A protein face that mixes oily and charged side chains poses a double problem: a binder must cover the nonpolar surface without stranding charges away from water or a partner. The target here, a DUF3137 domain-containing protein from unclassified Sphingobacteriales, offers such a face, built from strands and loops. The binder is a nanobody. Every structure described, and every gain, loss or tie, is a computed estimate rather than a measurement.

Target sequence: MELLRQLFGPSKKEIWRLLSERIGGEFIDGGWFGKDQVVVCHKEWTIILDTYVVHTNNAHIRYTRMRAPYINKDGFRFTIFRRNFFSDIATFFGMEDIETGTDEEFDYDFVIKGNDDYKLWKFFSNERIRTIIKQLEQVKITVHKATSDAIISPYPKNVDELEFKVRGVIKDIEQLQLLFDLFAEMLDHLCHIGAAYEDDPALKNYYS

Starting nanobody: EVQLVESGGGLVQAGGSLRLSCVASGITIESLSLAWYRQPPGNERDWVATIVGDVADYADSVKGRFTVSRDNAKNTLYLQMNSLEPEDTATYYCWDFDIGIWGQGTLVTVSS

Predicted complex (target, then binder):
Amino acid sequence: MELLRQLFGPSKKEIWRLLSERIGGEFIDGGWFGKDQVVVCHKEWTIILDTYVVHTNNAHIRYTRMRAPYINKDGFRFTIFRRNFFSDIATFFGMEDIETGTDEEFDYDFVIKGNDDYKLWKFFSNERIRTIIKQLEQVKITVHKATSDAIISPYPKNVDELEFKVRGVIKDIEQLQLLFDLFAEMLDHLCHIGAAYEDDPALKNYYS
Amino acid sequence: EVQLVESGGGLVQAGGSLRLSCVASGITIESLSLAWYRQPPGNERDWVATIVGDVADYADSVKGRFTVSRDNAKNTLYLQMNSLEPEDTATYYCWDFDIGIWGQGTLVTVSS
């Protein structure tokens, strides 16, 4: 263990446990059959960091994922990602997105799509959100209907989730801390612009 | 194993309509970012439409004529194509941004 740490650095479990201690969250050890999680409560929301694996005929692809279910007030949904996120297909999105108009670096580096242009502009005019996003090495964040592994979703229809999802395992504790700060700020700002309620979306299963 | 399978292509007259389907297996489409692309004969693949959750965007050449939607219960992405033109002739592909998988394609031929 000590030799492997010297050769390859600390393990994901070590880093994620340190992260949870640093930010006042809870580390949940997945053991043999579960997955490790870092869980942080911000007001009435639960922000959950984990990994998952997708199997294709050619590969097993591991993702780092952060999710925060929330009650969506008006159906506002969006996606944001770095412009070069899909480098294998250079022009697959077309170039119609929402720009801040006042942050040229952000507008050049990121693609923003959503179902309400005014709320998109208002949401991403938040300087702290843009500042944190610019510091993240990989970014793909979406809002969609909250999902579960159960046959029947445990959430009401108006519960969506804010989701970050990228390939690989993030072991950079500073990047992970920024990501938790971002989710907290995004949830607060969704409420501020009238797109979310600060009520508990009934996430009992995430605490187990 | 994750797969995307397109269907619904065929021969149609100009001005006609078709609905393409993309059925996913091994993954739930509700949380995916999905797109339709098309490859005209002898040309490169062109972006047609993207959907994230219920949010859709379209290439200028198809705006107002094509509609993308999903049926989460059937795990299926749809492309409704109306007012078809001969320039819409292509093999249509379903693409998943999260994993980077293509379907096999379904051929649409629009005759004048």

Residues are numbered sequentially along each chain, not by an antibody scheme. Mutations are always in the binder, and each variant is compared with its parent, the best design up to that point.

## Position 97

Phe97 in CDR3 rests against target Phe86 and Phe92. Would a variant with Phe97 to Pro be predicted to outcompete the parent?

Plausibly not; they look evenly matched, so the parent stays. Proline reaches both target rings, and binder Asp57 gains contact with target Met95. A smaller nonpolar ring seems to suffice.

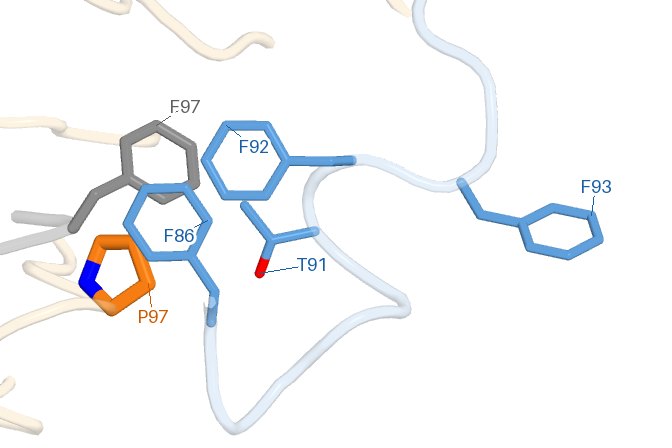
Phe97 to Pro beside target Phe86 and Phe92, with the old side chain gray, the new one orange and target residues blue. Here and below, any dashes link polar atoms that lie close in one sampled model; only those that persist from model to model count as bonds in the text.

## Positions 95 and 97

Trp95 to Phe alters a CDR3 residue with no steady target contact, while Phe97 to Ser removes the ring touching target Phe86 and Phe92. Is it true that variant and parent are predicted to bind about equally?

It is, and the parent stays. Binder Phe95 also has no steady partner, Ser97 touches only target Phe86, and Asp57 again meets target Met95. Neither large ring appears essential.

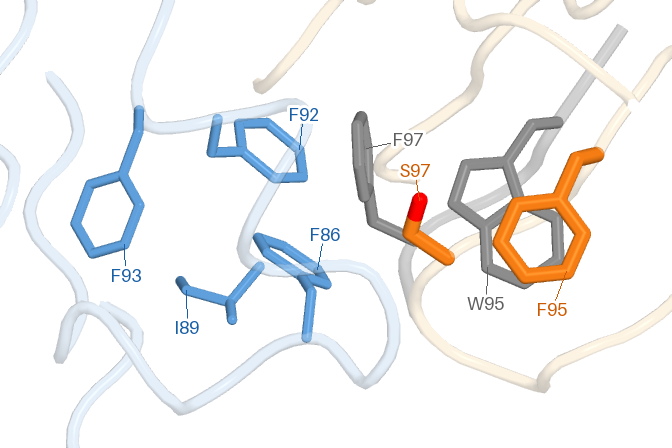
Phe97 to Ser and Trp95 to Phe, with target Phe86, Ile89, Phe92 and Phe93.

## Positions 33 and 101

Ser33 in CDR1 hydrogen-bonds to target Lys140, whereas Ile101 in CDR3 has no lasting target contact. Which way does predicted affinity move with Ser33 to Gly and Ile101 to Asp?

Downward, so both are dropped. The variant finds no reliable placement on the target. Losing the hydroxyl beside the lysine may matter, but so may the new charge in CDR3.

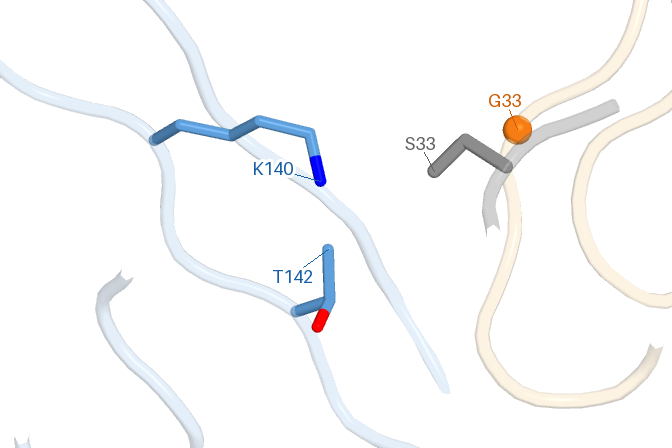
Ser33 to Gly near target Lys140 and Thr142.

## Serine at 57, glutamine at 98

Asp57 in CDR2 forms a salt bridge with target Lys113, close to the like charge of target Glu96. Asp98 in CDR3 pairs with target Lys140 and makes a backbone hydrogen bond to target Tyr63. With Asp57 to Ser and Asp98 to Gln, is the variant predicted to bind more tightly?

No; modelled binding is weaker, and the parent stays. No dependable complex emerges. Both replacements can hydrogen-bond, but neither offers a lysine an opposite charge, which may explain the loss.

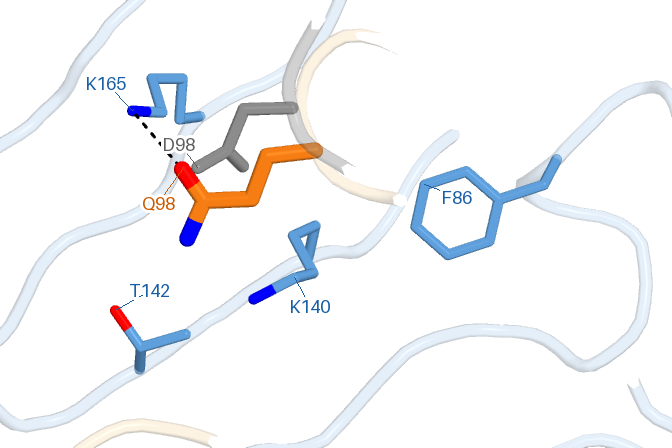
Asp98 to Gln among target Phe86, Lys140, Thr142 and Lys165.

## Tyrosine at 57, isoleucine at 98

Asp57 to Tyr and Asp98 to Ile replace the same partners of target Lys113 and Lys140 with bulkier groups. What happens to predicted affinity?

It falls, and the variant is set aside. The binding geometry is again uncertain. Extra nonpolar surface seems a poor substitute for these acids, though their separate contributions are unresolved.

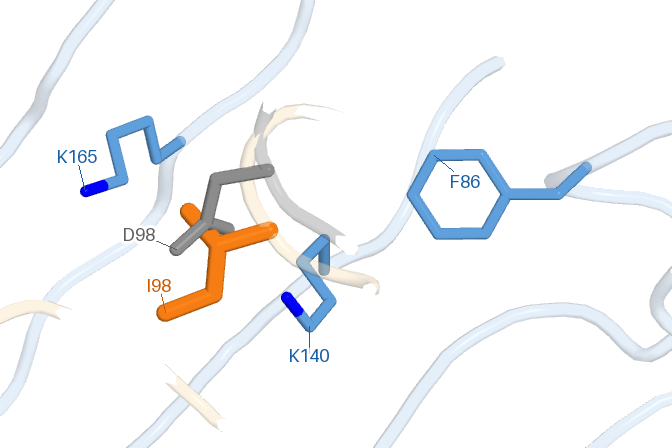
Asp98 to Ile near target Phe86, Lys140 and Lys165.

## Positions 30 and 52

Glu30 in CDR1 lies against target Lys145 and Thr147, and Val52 in CDR2 touches target Thr79. Would Glu30 to Trp with Val52 to Ile be expected to outcompete the parent?

Yes, plausibly, and this variant becomes the parent. Trp30 covers target Thr147 and Asp149, while Ile52 extends beyond target Thr79 to Phe81, Phe86 and Met95. Binder Asp54 gains target His144 and a hydrogen bond to the Lys145 backbone; binder Val55 gains target Phe78, although Phe97 loses target Phe92. Fuller coverage of the nonpolar patch is a likely benefit, but neither mutation can be credited alone.

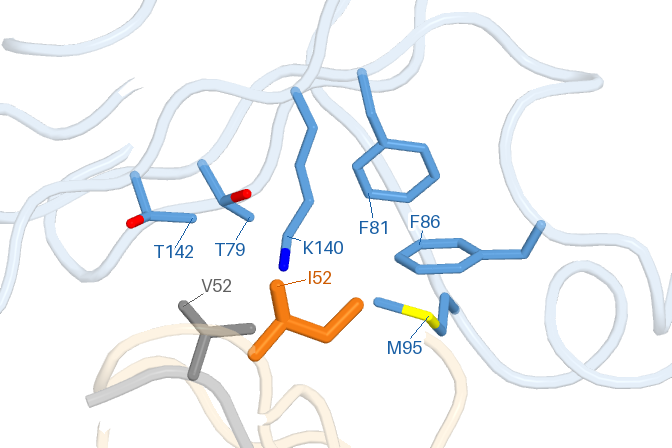
Val52 to Ile with target Thr79, Phe81, Phe86 and Met95.

## Glutamate at 57, isoleucine at 98

Asp57 now bonds to target Lys113 and the Glu96 backbone, and Asp98 to target Tyr63, Lys140 and Lys165. Is it true that Asp57 to Glu with Asp98 to Ile leaves predicted binding about equal?

No; the variant is predicted to bind far worse and is discarded. Its placement is unresolved. Position 57 keeps its charge, so suspicion falls on the uncharged isoleucine between target lysines, although the longer glutamate could contribute.

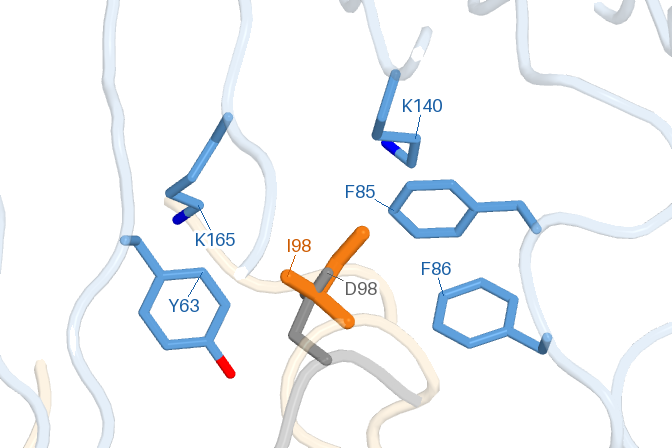
Asp98 to Ile with target Tyr63, Phe86, Lys140 and Lys165.

## Positions 98 and 99

Beside Asp98, with its bonds to target Tyr63, Lys140 and Lys165, CDR3 residue Ile99 contacts target Val54 and makes a backbone hydrogen bond to target Arg167. Where does predicted affinity go with Asp98 to Ala and Ile99 to Ser?

Steeply downward, so the parent stays. No trustworthy arrangement appears. The loop gives up a charge and a hydrophobic contact together, and either could be costly.

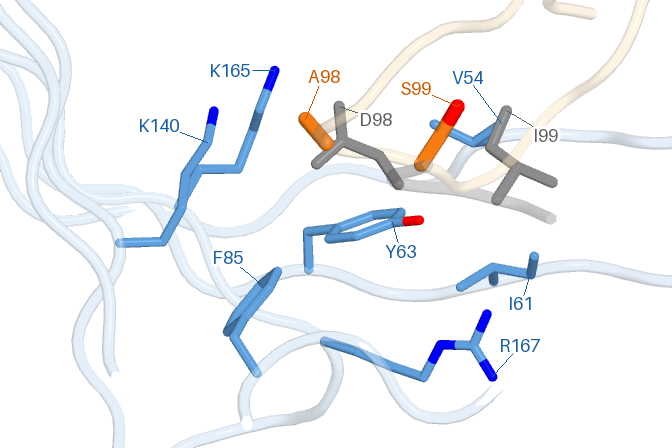
Asp98 to Ala and Ile99 to Ser with target Val54, Tyr63, Lys140, Lys165 and Arg167.

## Position 33

Ser33 touches target Phe86 and hydrogen-bonds to target Lys140. Does Ser33 to Asp give tighter predicted binding?

Yes, and it is carried forward. Asp33 keeps the ring contact and forms a salt bridge with target Lys140, which binder Asp98 relinquishes. Binder Ile52 trades target Met95 for Phe92, Phe97 regains that ring, and framework Trp47 picks up target Met95. This lone mutation suggests that the lysine prefers a charged partner here to a hydroxyl.

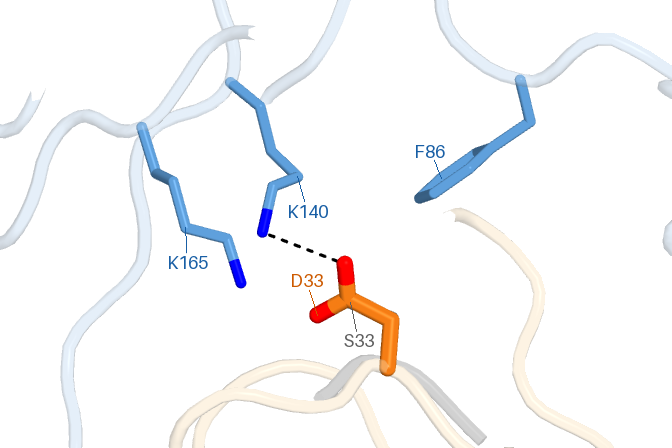
Ser33 to Asp with target Phe86, Lys140 and Lys165.

## Positions 55 and 99

Val55 in CDR2 nestles among target Arg77, Phe78, Thr79, Lys113 and Gly114, while Ile99 touches target Val54 and Ile61. What happens to predicted affinity with Val55 to Ile and Ile99 to Leu?

It rises, and both enter the parent. Ile55 keeps its neighbours except target Thr79, and Leu99 retains only target Val54. Binder Asp98 gains target Phe86, while Ile52 loses target Phe92. Better shape matching is possible, but the contacts do not explain the gain.

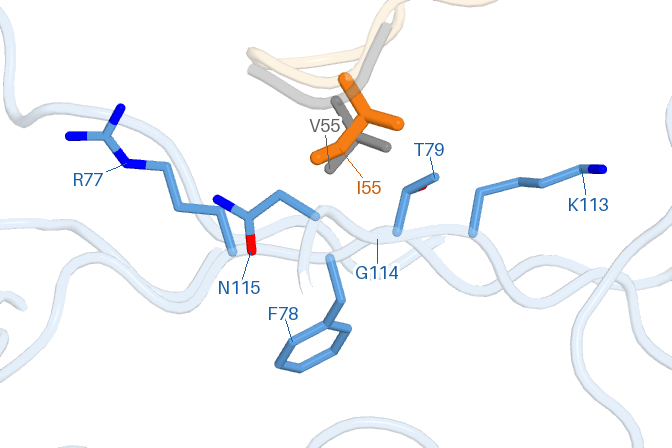
Val55 to Ile among target Arg77, Phe78, Thr79, Lys113 and Gly114.

## Position 99

Leu99 leans on target Val54. Would Leu99 to Gly be predicted to outcompete the parent?

No, plausibly it would lose by a wide margin, so leucine stays. Glycine only grazes target Thr56, Ile61 and Tyr63. Binder Asp98 leaves target Phe86, bonds to Tyr63 through its backbone instead, and pairs with target Lys165. Trp30 loses its hydrogen bond to target Thr147, while Tyr37 gains one to target Thr91. Leucine probably both covers the valine and steadies the loop.

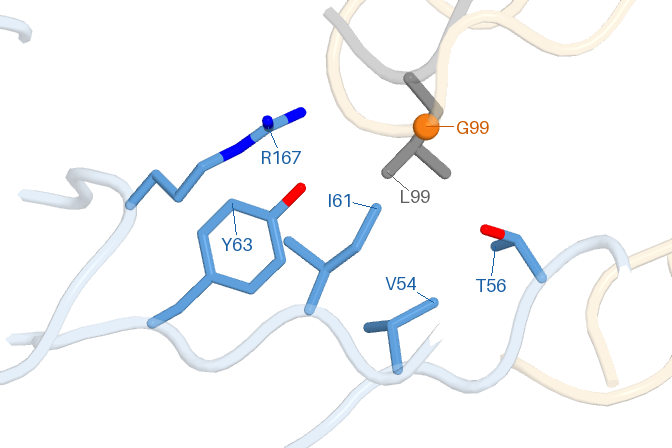
Leu99 to Gly near target Val54, Thr56, Ile61 and Tyr63.

## Positions 30 and 54

Trp30 covers and hydrogen-bonds to target Thr147 and Asp149. Asp54 in CDR2 pairs with target Arg77, touches His144 and bonds to the Lys145 backbone. Is it true that Trp30 to Gln with Asp54 to Asn is predicted to bind about as well as the parent?

No; predicted binding is far worse, and neither is kept. Gln30 touches target His144 and Thr147, and Asn54 touches target Arg77 and His144, but the hydrogen bonds and salt bridge vanish. Either the missing ring or the missing charge could be responsible.

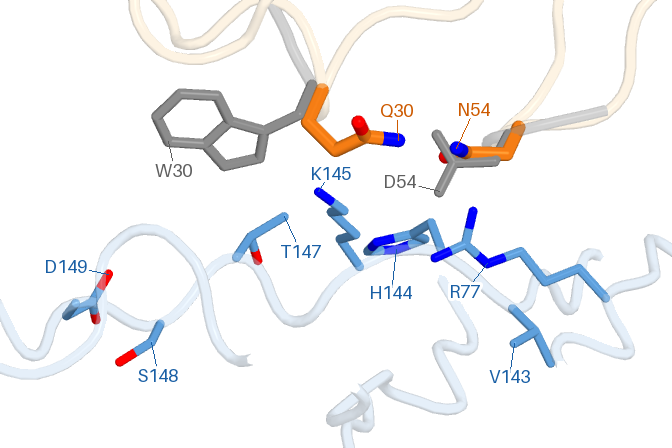
Asp54 to Asn and Trp30 to Gln with target Arg77, His144, Lys145, Thr147 and Asp149.

## Positions 31 and 98

Ser31 in CDR1 makes a backbone hydrogen bond to target Lys165. Asp98 now touches target Phe86, hydrogen-bonds to Tyr63, and holds target Arg167 by a salt bridge and a backbone bond. Which way does predicted affinity move with Ser31 to Pro and Asp98 to Glu?

Downward, leaving the parent in place. Pro31 touches target His144 and lacks serine's bond. Glu98 keeps a backbone link to target Tyr63 but swaps Arg167 for Lys140 and Lys165. Side-chain length may matter as well as charge, though proline could equally be disturbing CDR1.

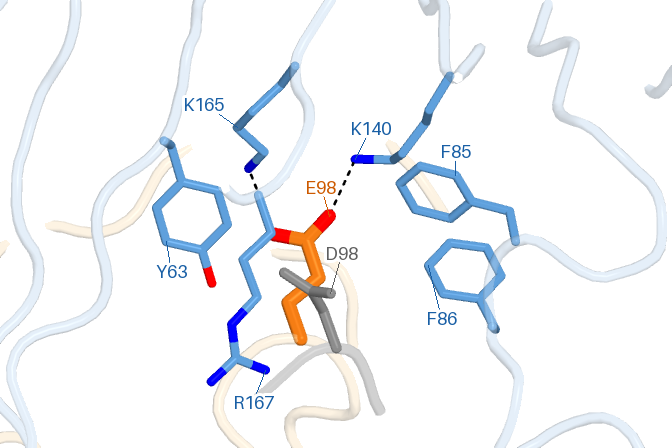
Asp98 to Glu with target Tyr63, Phe86, Lys140, Lys165 and Arg167.

## Position 57

In this parent, Asp57 only brushes target Lys113. Is Asp57 to Phe predicted to tighten binding?

No; modelled binding is weaker, so aspartate remains. The ring settles against the lysine, and binder Asp98 loses target Phe86. The contacts explain little, though a short acid may suit this basic neighbour even without a steady salt bridge.

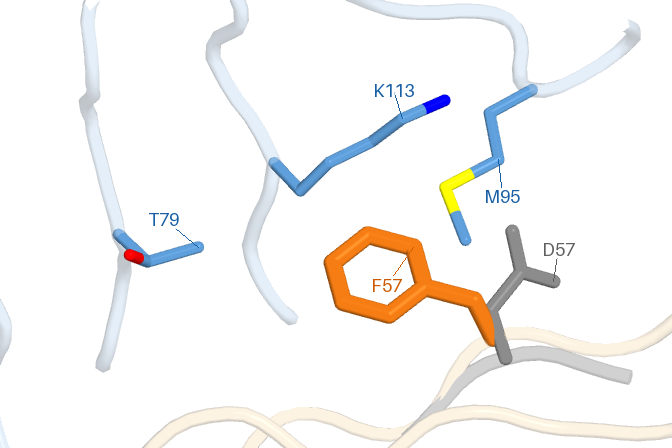
Asp57 to Phe near target Thr79, Met95 and Lys113.

## Positions 33 and 52

Asp33 touches target Phe86 and pairs with Lys140, while Ile52 spans target Thr79, Phe81 and Phe86. What happens to predicted affinity with Asp33 to Phe and Ile52 to Leu?

It falls sharply, and the parent stands. Phe33 meets target Phe81 and Phe86 but cannot form the salt bridge, and Leu52 keeps only target Thr79. Binder Asp98 returns to target Lys140, while Trp30, Ser31 and Asp54 each lose a contact. The added ring may crowd position 52, and the lost charge probably hurts too.

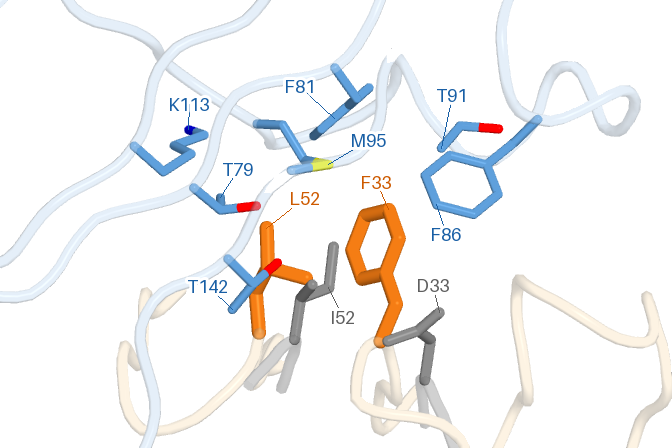
Ile52 to Leu and Asp33 to Phe with target Thr79, Phe81 and Phe86.

## What this target wants

The best design carries Glu30 to Trp, Ser33 to Asp, Val52 to Ile, Val55 to Ile and Ile99 to Leu. It is predicted to bind far better than the starting nanobody, with moderate confidence in the modelled interface.

Final nanobody: EVQLVESGGGLVQAGGSLRLSCVASGITIWSLDLAWYRQPPGNERDWVATIIGDIADYADSVKGRFTVSRDNAKNTLYLQMNSLEPEDTATYYCWDFDLGIWGQGTLVTVSS

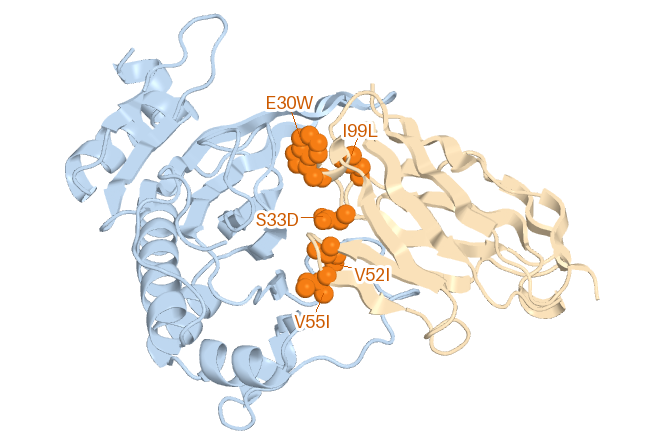
The final complex, with the target pale blue, the binder pale orange and side chains that differ from the start as orange spheres.

The predictions favor short acids facing the target's basic residues: binder Asp33 at Lys140, Asp54 at Arg77, and Asp98 at Arg167 and Tyr63. Alongside these, they favor nonpolar bulk: binder Ile52 over target Phe81 and Phe86, Ile55 beside Phe78, Leu99 on Val54, and Trp30 across Thr147 and Asp149. Single mutations support Asp33, Asp57 and a substantial side chain at 99; the other preferences rest on paired changes.

Binder positions 95 and 97 appear tolerant, at least in the starting design. The predictions argue against glycine at 99, an aromatic ring at 57, and neutralizing the interface acids. Every variant that replaces Asp98 fares worse, even with glutamate, although each also carries another mutation.